Engineer: A histidine on one of the target's strands sits among side chains from our nanobody's loops and framework. The target is a GIY-YIG domain-containing protein from the Parcubacteria group.

Target sequence: MDSGIVYLLFSLKDHKTYLGSTDNLDRRMGEHNAGKTFSTKNRRPLKLVYKEIFDTILEARNRERYLKSRKGRKELRDIFISLNIGE

Starting nanobody, numbered sequentially along the chain: QVQLQESGGGLVQAGDSLRLSCTTSGSISSFIYLGWFRQAPGEEREFGASIFNRLGTDYADSVKGRFTISRDNAKNTVYLQMNSLKAEDTAVYYCAAVRPNLSDPDDTIDYWGQGTQVTVSS

Modelled complex:
């Protein structure tokens, strides 16, 4: 049983976000920073700004899919706003 | 509408220090991100330094150890302290502020200043 992580990156280059999921965040961040991920290689530097941890990678991928849906995008915006308020 | 105004640029010698200021017309704490970018003639604007409201600071490798970003919330001002300046630091320096786009959750609202020239002679 592999745990899963949903993570949100902020591009210091274009000021937009990237949402992903992985079973190993340290490895995945290394791939992003090394330019091995096509969707983010031209958007570096990237900063990890938020993560959620799940008991399984399947749960994390389902969460990622939801947050990328039309309905889930509202929750993603609320998450991003919460980084500013810092309550 | 948020307005940003940079100041503190000028002509200096290599090895000198210079402090840039960026004053916002609104509360500086309302932004998730404040940053400094620079653009040399004929080049694209590039990231220099940033400060997040809750997530600390970040620096481009080319300025790390020489530049320090900070802010004074009471004065609605973000600073860039630039030490050990080099000729390749010559550029127009822009302040940026970012908040989430409330109408489009995949996007951001970026505010930019007009820039201040920094020229470093060798």

Analyst: That is the target's His15, in a site spanning strands, loops and helices. Every structure and binding effect here is a computed estimate, and nothing is measured.

Engineer: The first round is p.Tyr33Phe in CDR1, where the tyrosine rests against target Phe10, Leu12 and His15. Tell me what it does to affinity.

Analyst: It lowers predicted affinity, so the starting nanobody remains the working design. No reliable pose emerges, leaving the missing hydroxyl's role unexplained.

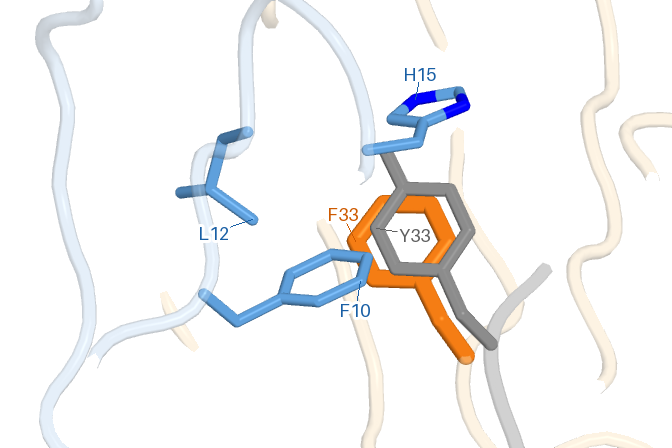
The p.Tyr33Phe site, with the old side chain gray, the new one orange, and target Phe10, Leu12 and His15 blue. Each close-up shows one of several predicted models, with close polar atoms joined by dashes; the description keeps to bonds found in a majority of the models.

Engineer: In p.Ser29Tyr + p.Phe31Tyr, both old CDR1 residues only graze target Asn84. True or false: the variant and working design bind about equally?

Analyst: True, as predicted, and the pair is not kept. Neither tyrosine holds a steady contact, suggesting peripheral positions, though binder Arg54 gains a hydrogen bond to the target's Glu87 backbone.

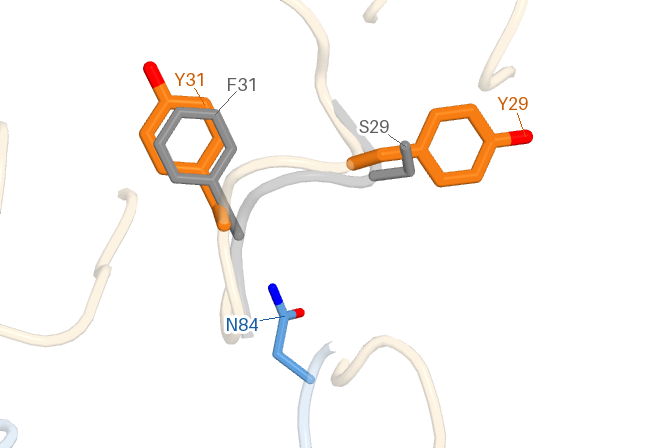
The p.Ser29Tyr + p.Phe31Tyr sites with target Asn84.

Engineer: Phe52 in CDR2 lies against target Phe10, Leu12 and Lys47. Is binding lower or higher after p.Phe52Arg?

Analyst: Lower, by prediction, so Phe52 stays. The pose is uncertain, but a positive charge probably suits neither the greasy patch nor the neighboring lysine.

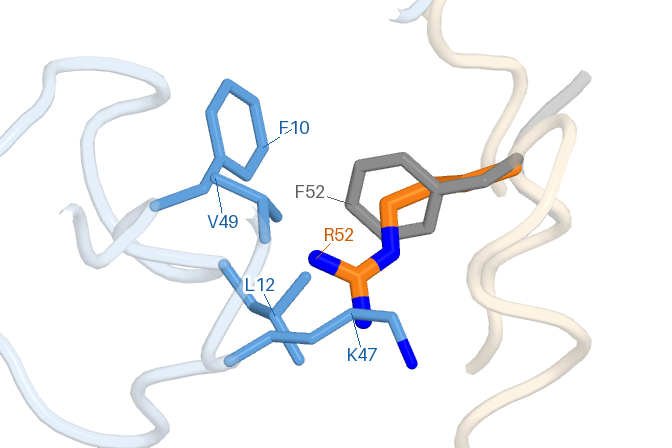
The p.Phe52Arg variant overlaid on the earlier pose, with target Phe10, Leu12, Lys47 and Val49.

Engineer: Arg54 in CDR2 hydrogen-bonds to the target backbone at Ile85 and Gly86. Would p.Arg54Thr disrupt binding?

Analyst: Yes, predicted binding suffers, and we keep arginine. There is no dependable pose; threonine may be too short to reach that backbone.

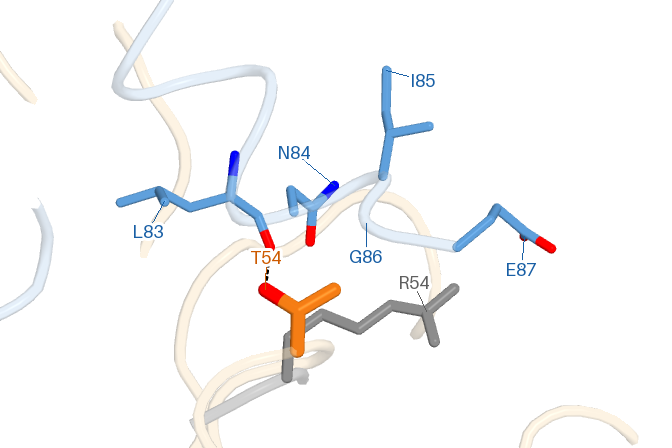
The p.Arg54Thr site with target Leu83 through Glu87.

Engineer: Asp58 in CDR2 touches target Leu12 and forms a salt bridge with Lys47. Does p.Asp58Tyr strengthen or weaken the complex?

Analyst: It weakens the modelled complex and is dropped. The variant cannot be placed confidently, but losing the charge pair is a plausible cause.

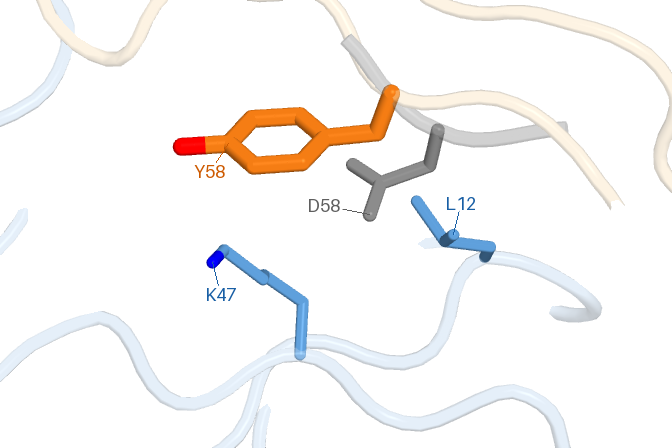
The p.Asp58Tyr site with target Leu12 and Lys47.

Engineer: Ile32 in CDR1 meets target Phe80 and Asn84, with a backbone hydrogen bond to the latter. Does p.Ile32Gln give better affinity than the working design?

Analyst: No, poorer predicted affinity, so Ile32 stays. The pose is unresolved, though a polar amide is probably an inferior partner for the Phe80 ring.

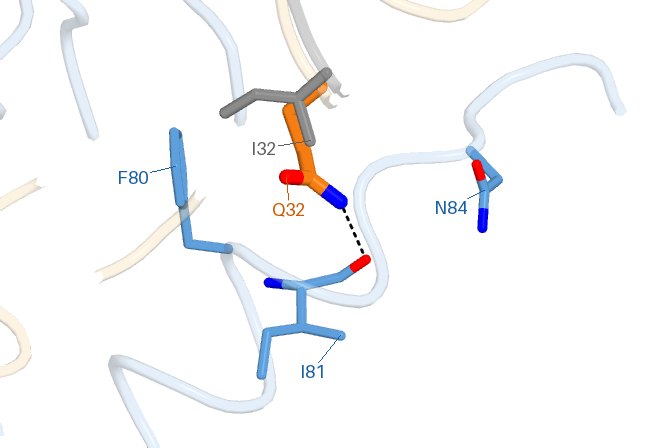
The p.Ile32Gln site with target Phe80, Ile81 and Asn84.

Engineer: Thr108 in CDR3 hydrogen-bonds to the target's His15 backbone. What does p.Thr108Ser do to affinity?

Analyst: Predicted affinity is essentially unchanged, and threonine stays. Serine makes the same bond, so the methyl group seems dispensable.

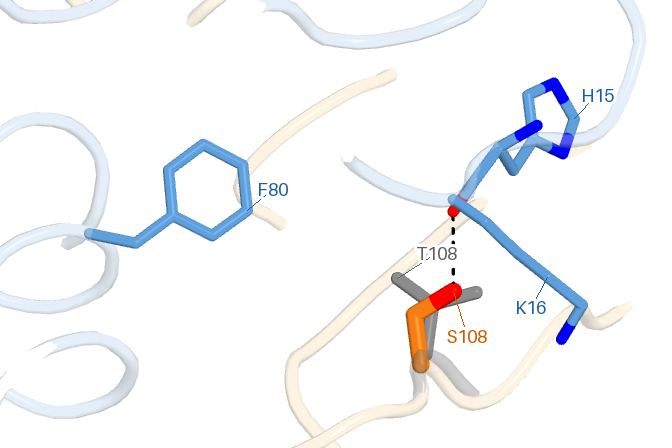
The p.Thr108Ser site with target His15, Lys16 and Phe80.

Engineer: Take p.Ser50Glu + p.Asp58Leu in CDR2. Ser50 brushes target Leu12, while Asp58 touches it and pairs with Lys47. I claim binding stays about equal. True or false?

Analyst: False; predicted binding is far worse, and both are discarded. No trustworthy pose results. Losing the salt bridge or putting charge beside Leu12 could each hurt, and this round cannot separate them.

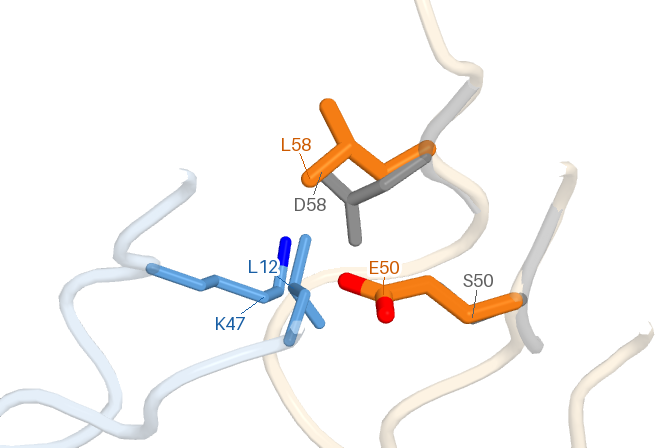
The p.Ser50Glu + p.Asp58Leu variant overlaid on the earlier pose, with target Leu12 and Lys47.

Engineer: Pro105 in CDR3 leans on target Arg73 and Arg77. After p.Pro105Ile, is binding lower or higher?

Analyst: Much higher in the prediction, making this the working design. Isoleucine nestles among target Leu8, Thr17, Leu76, Arg77 and Phe80, apparently filling a largely hydrophobic pocket between strands and helix that proline cannot reach. Binder Ser103 gains a backbone bond with target Lys74, while binder Asp107 loses its salt bridge to target Lys16.

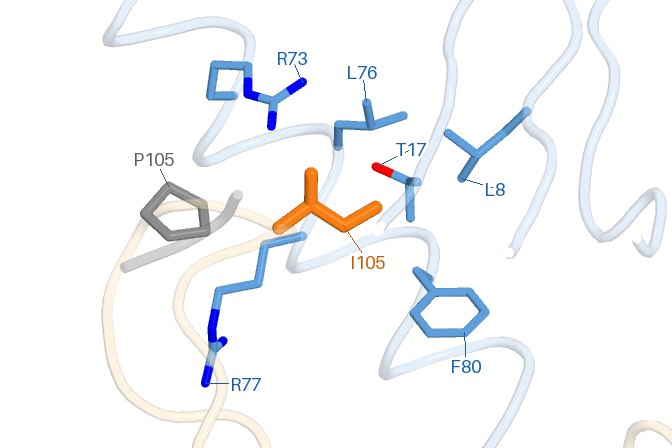
The p.Pro105Ile site with target Leu8, Thr17, Arg73, Leu76, Arg77 and Phe80.

Engineer: Ser103 now contacts target Lys74, and Asp110, also in CDR3, hydrogen-bonds to target His15. Would p.Ser103Arg + p.Asp110Thr disrupt binding?

Analyst: No, the pair enhances predicted binding and joins the working design. Arg103 only skims target Lys74 and Arg77, Thr110 keeps the His15 bond, and binder Tyr33 gains packing and a hydrogen bond with target Leu12. That adjustment may help, but neither mutation can be credited alone.

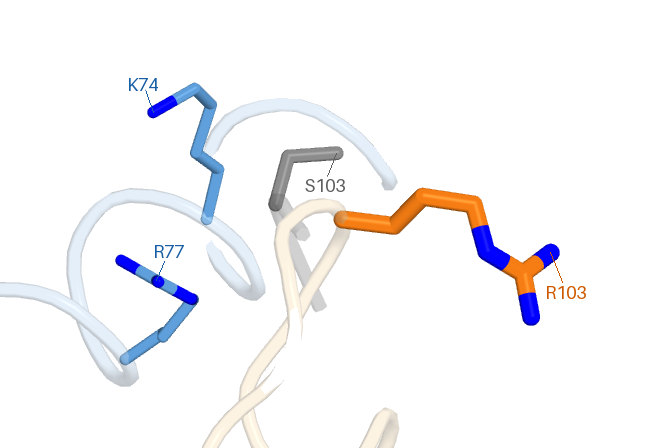
The p.Ser103Arg site with target Lys74 and Arg77.

Engineer: Ile105 occupies that pocket and shares a backbone hydrogen bond with target Arg73. Does p.Ile105Pro strengthen or weaken the present complex?

Analyst: It greatly weakens the modelled complex, so isoleucine stays. Proline touches just Arg73 and Arg77 and has no backbone NH to donate. Binder Asp107 regains its salt bridge, which apparently cannot make up for the vacated pocket.

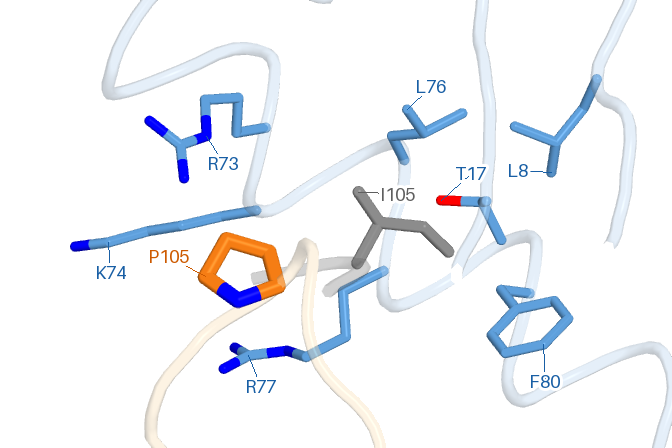
The p.Ile105Pro site with target Leu8, Thr17, Arg73, Leu76, Arg77 and Phe80.

Engineer: Phe52 still sits on target Phe10, Leu12 and Lys47. Does p.Phe52Tyr improve on the working design's affinity?

Analyst: No, predicted affinity is far poorer, and we retain phenylalanine. Without a credible pose, I can only suggest that a hydroxyl is hard to accommodate against this patch.

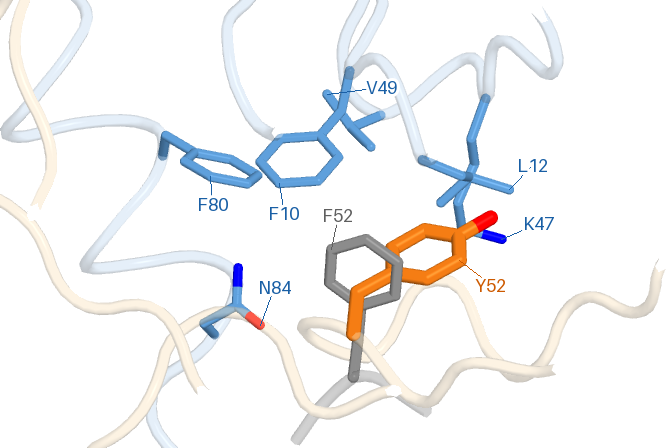
The p.Phe52Tyr variant overlaid on the earlier pose, with target Phe10, Leu12, Lys47, Val49, Phe80 and Asn84.

Engineer: Asn101 in CDR3 hydrogen-bonds through its backbone to target Arg77. Tell me how p.Asn101Arg affects affinity.

Analyst: It raises predicted affinity and enters the working design. The backbone bond persists and nothing new appears, so the contacts do not explain the gain.

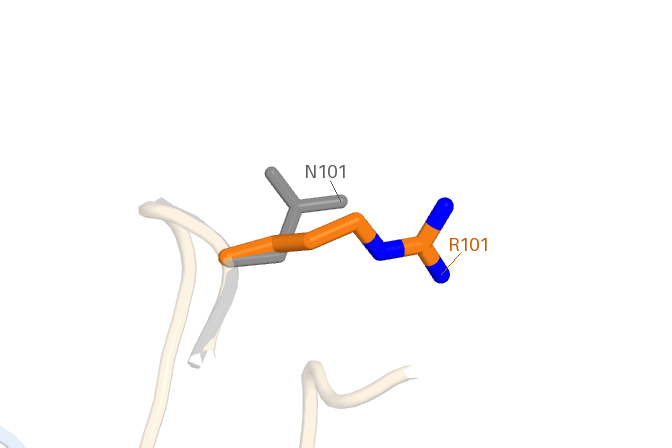
The p.Asn101Arg site, with no target residue close enough to draw.

Engineer: Now p.Phe52Tyr on this background, where Phe52 also touches target Asn84. True or false: the two bind about equally?

Analyst: False; the variant is expected to bind worse, and Phe52 remains. Tyrosine keeps the same neighbors, but binder Tyr33, Thr108 and Thr110 lose contacts with target Leu12, Lys16 and His15, respectively. Accommodating the hydroxyl may shift the wider interface.

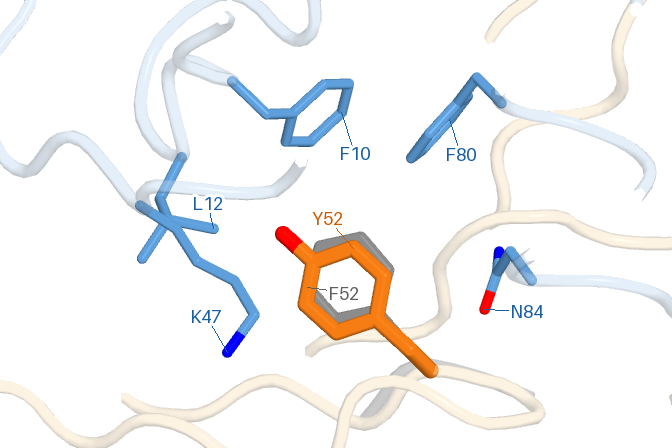
The p.Phe52Tyr site with target Phe10, Leu12, Lys47, Phe80 and Asn84.

Engineer: Leu102 in CDR3 now makes only glancing contact with target Lys74 and Arg77. Is binding lower or higher with p.Leu102Asn?

Analyst: Neither; the prediction is essentially the same, and leucine stays. Asparagine is just as loosely engaged, so this side chain probably contributes little.

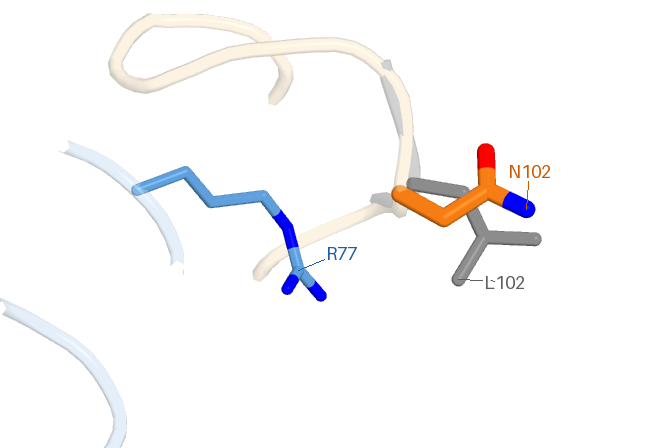
The p.Leu102Asn site with target Arg77.

Engineer: Consider p.Leu55Asn + p.Val98His. Leu55 in CDR2 rests on target Val49 and Asn84, its backbone bonded to Lys47; Val98 in CDR3 touches target His15. Would they disrupt binding?

Analyst: Yes, severely in the prediction, so neither is kept. His98 touches target Phe10 and His15, but Asn55 has no stable contact, and binder Ile32 and Asn53 lose backbone bonds to target Asn84. Lost leucine packing is plausible as a cause, though the histidine may share the blame.

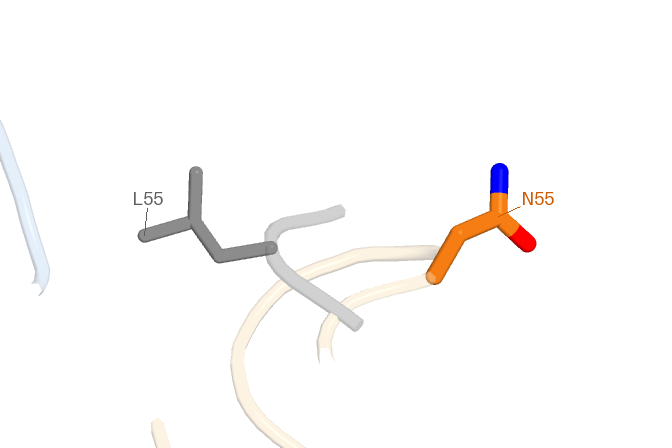
The p.Leu55Asn site, with the old binder overlaid on the new pose and no target residue close enough to draw.

Engineer: In p.Phe31Met + p.Tyr33Val, Phe31 grazes target Ile85, while Tyr33 contacts target Phe10, Leu12 and His15 and bonds to the Leu12 backbone. Does the pair strengthen or weaken the complex?

Analyst: It strengthens the modelled complex and is adopted. Met31 stays marginal, Val33 touches only Phe10, and binder Ile32 now reaches Phe10 too. A smaller residue might let CDR1 settle closer, whereas phenylalanine at 33 kept the bulk, but the two mutations' effects are not separated.

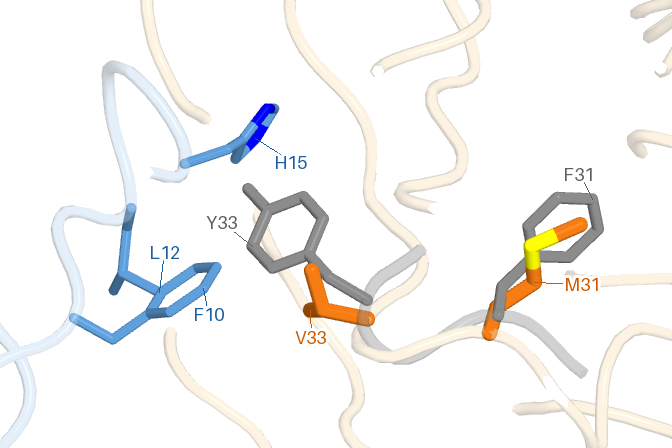
The p.Phe31Met + p.Tyr33Val sites with target Phe10, Leu12 and His15.

Engineer: Which design comes out best overall?

Analyst: That one, carrying p.Phe31Met + p.Tyr33Val + p.Asn101Arg + p.Ser103Arg + p.Pro105Ile + p.Asp110Thr. Its modelled interface is confident, and its predicted binding is far better than at the start.

Final sequence: QVQLQESGGGLVQAGDSLRLSCTTSGSISSMIVLGWFRQAPGEEREFGASIFNRLGTDYADSVKGRFTISRDNAKNTVYLQMNSLKAEDTAVYYCAAVRPRLRDIDDTITYWGQGTQVTVSS

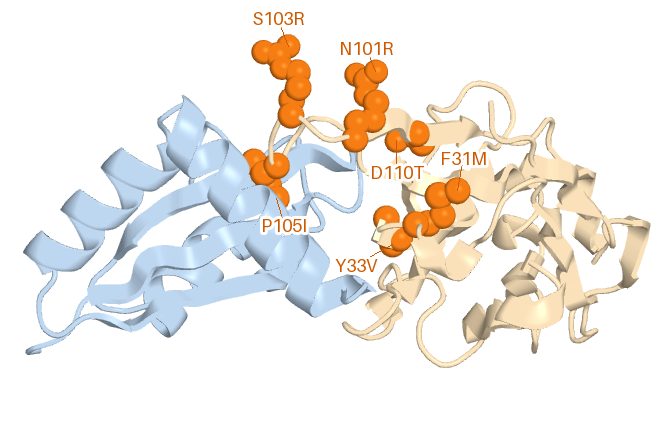
The final complex, with the target pale blue, the binder pale orange, and side chains that differ from the start as orange spheres.

Engineer: What does this target want from a binder?

Analyst: Most clearly, the predictions favor a branched hydrophobic residue, Ile105, in the target pocket lined by Leu8, Leu76 and Phe80. They also favor nonpolar Phe52 and Ile32 against the target's Phe10 and its neighbors, and probably Leu55 against Val49.

Around that core, the favored design pairs binder Asp58 with target Lys47, and binder Asp104 and Asp106 with target Arg73, though those last two aspartates are never varied. Binder Arg54 reaches the target backbone near Asn84, while Val98, Thr110 and framework Phe37 and Trp112 surround the target's His15. Arg101 is favored for unclear reasons, and binder positions 29, 31, 102 and 108 appear tolerant of the changes tried.

The predictions argue against proline at 105, arginine or tyrosine at 52, glutamine at 32, phenylalanine at 33, threonine at 54, and giving up the negative charge at 58.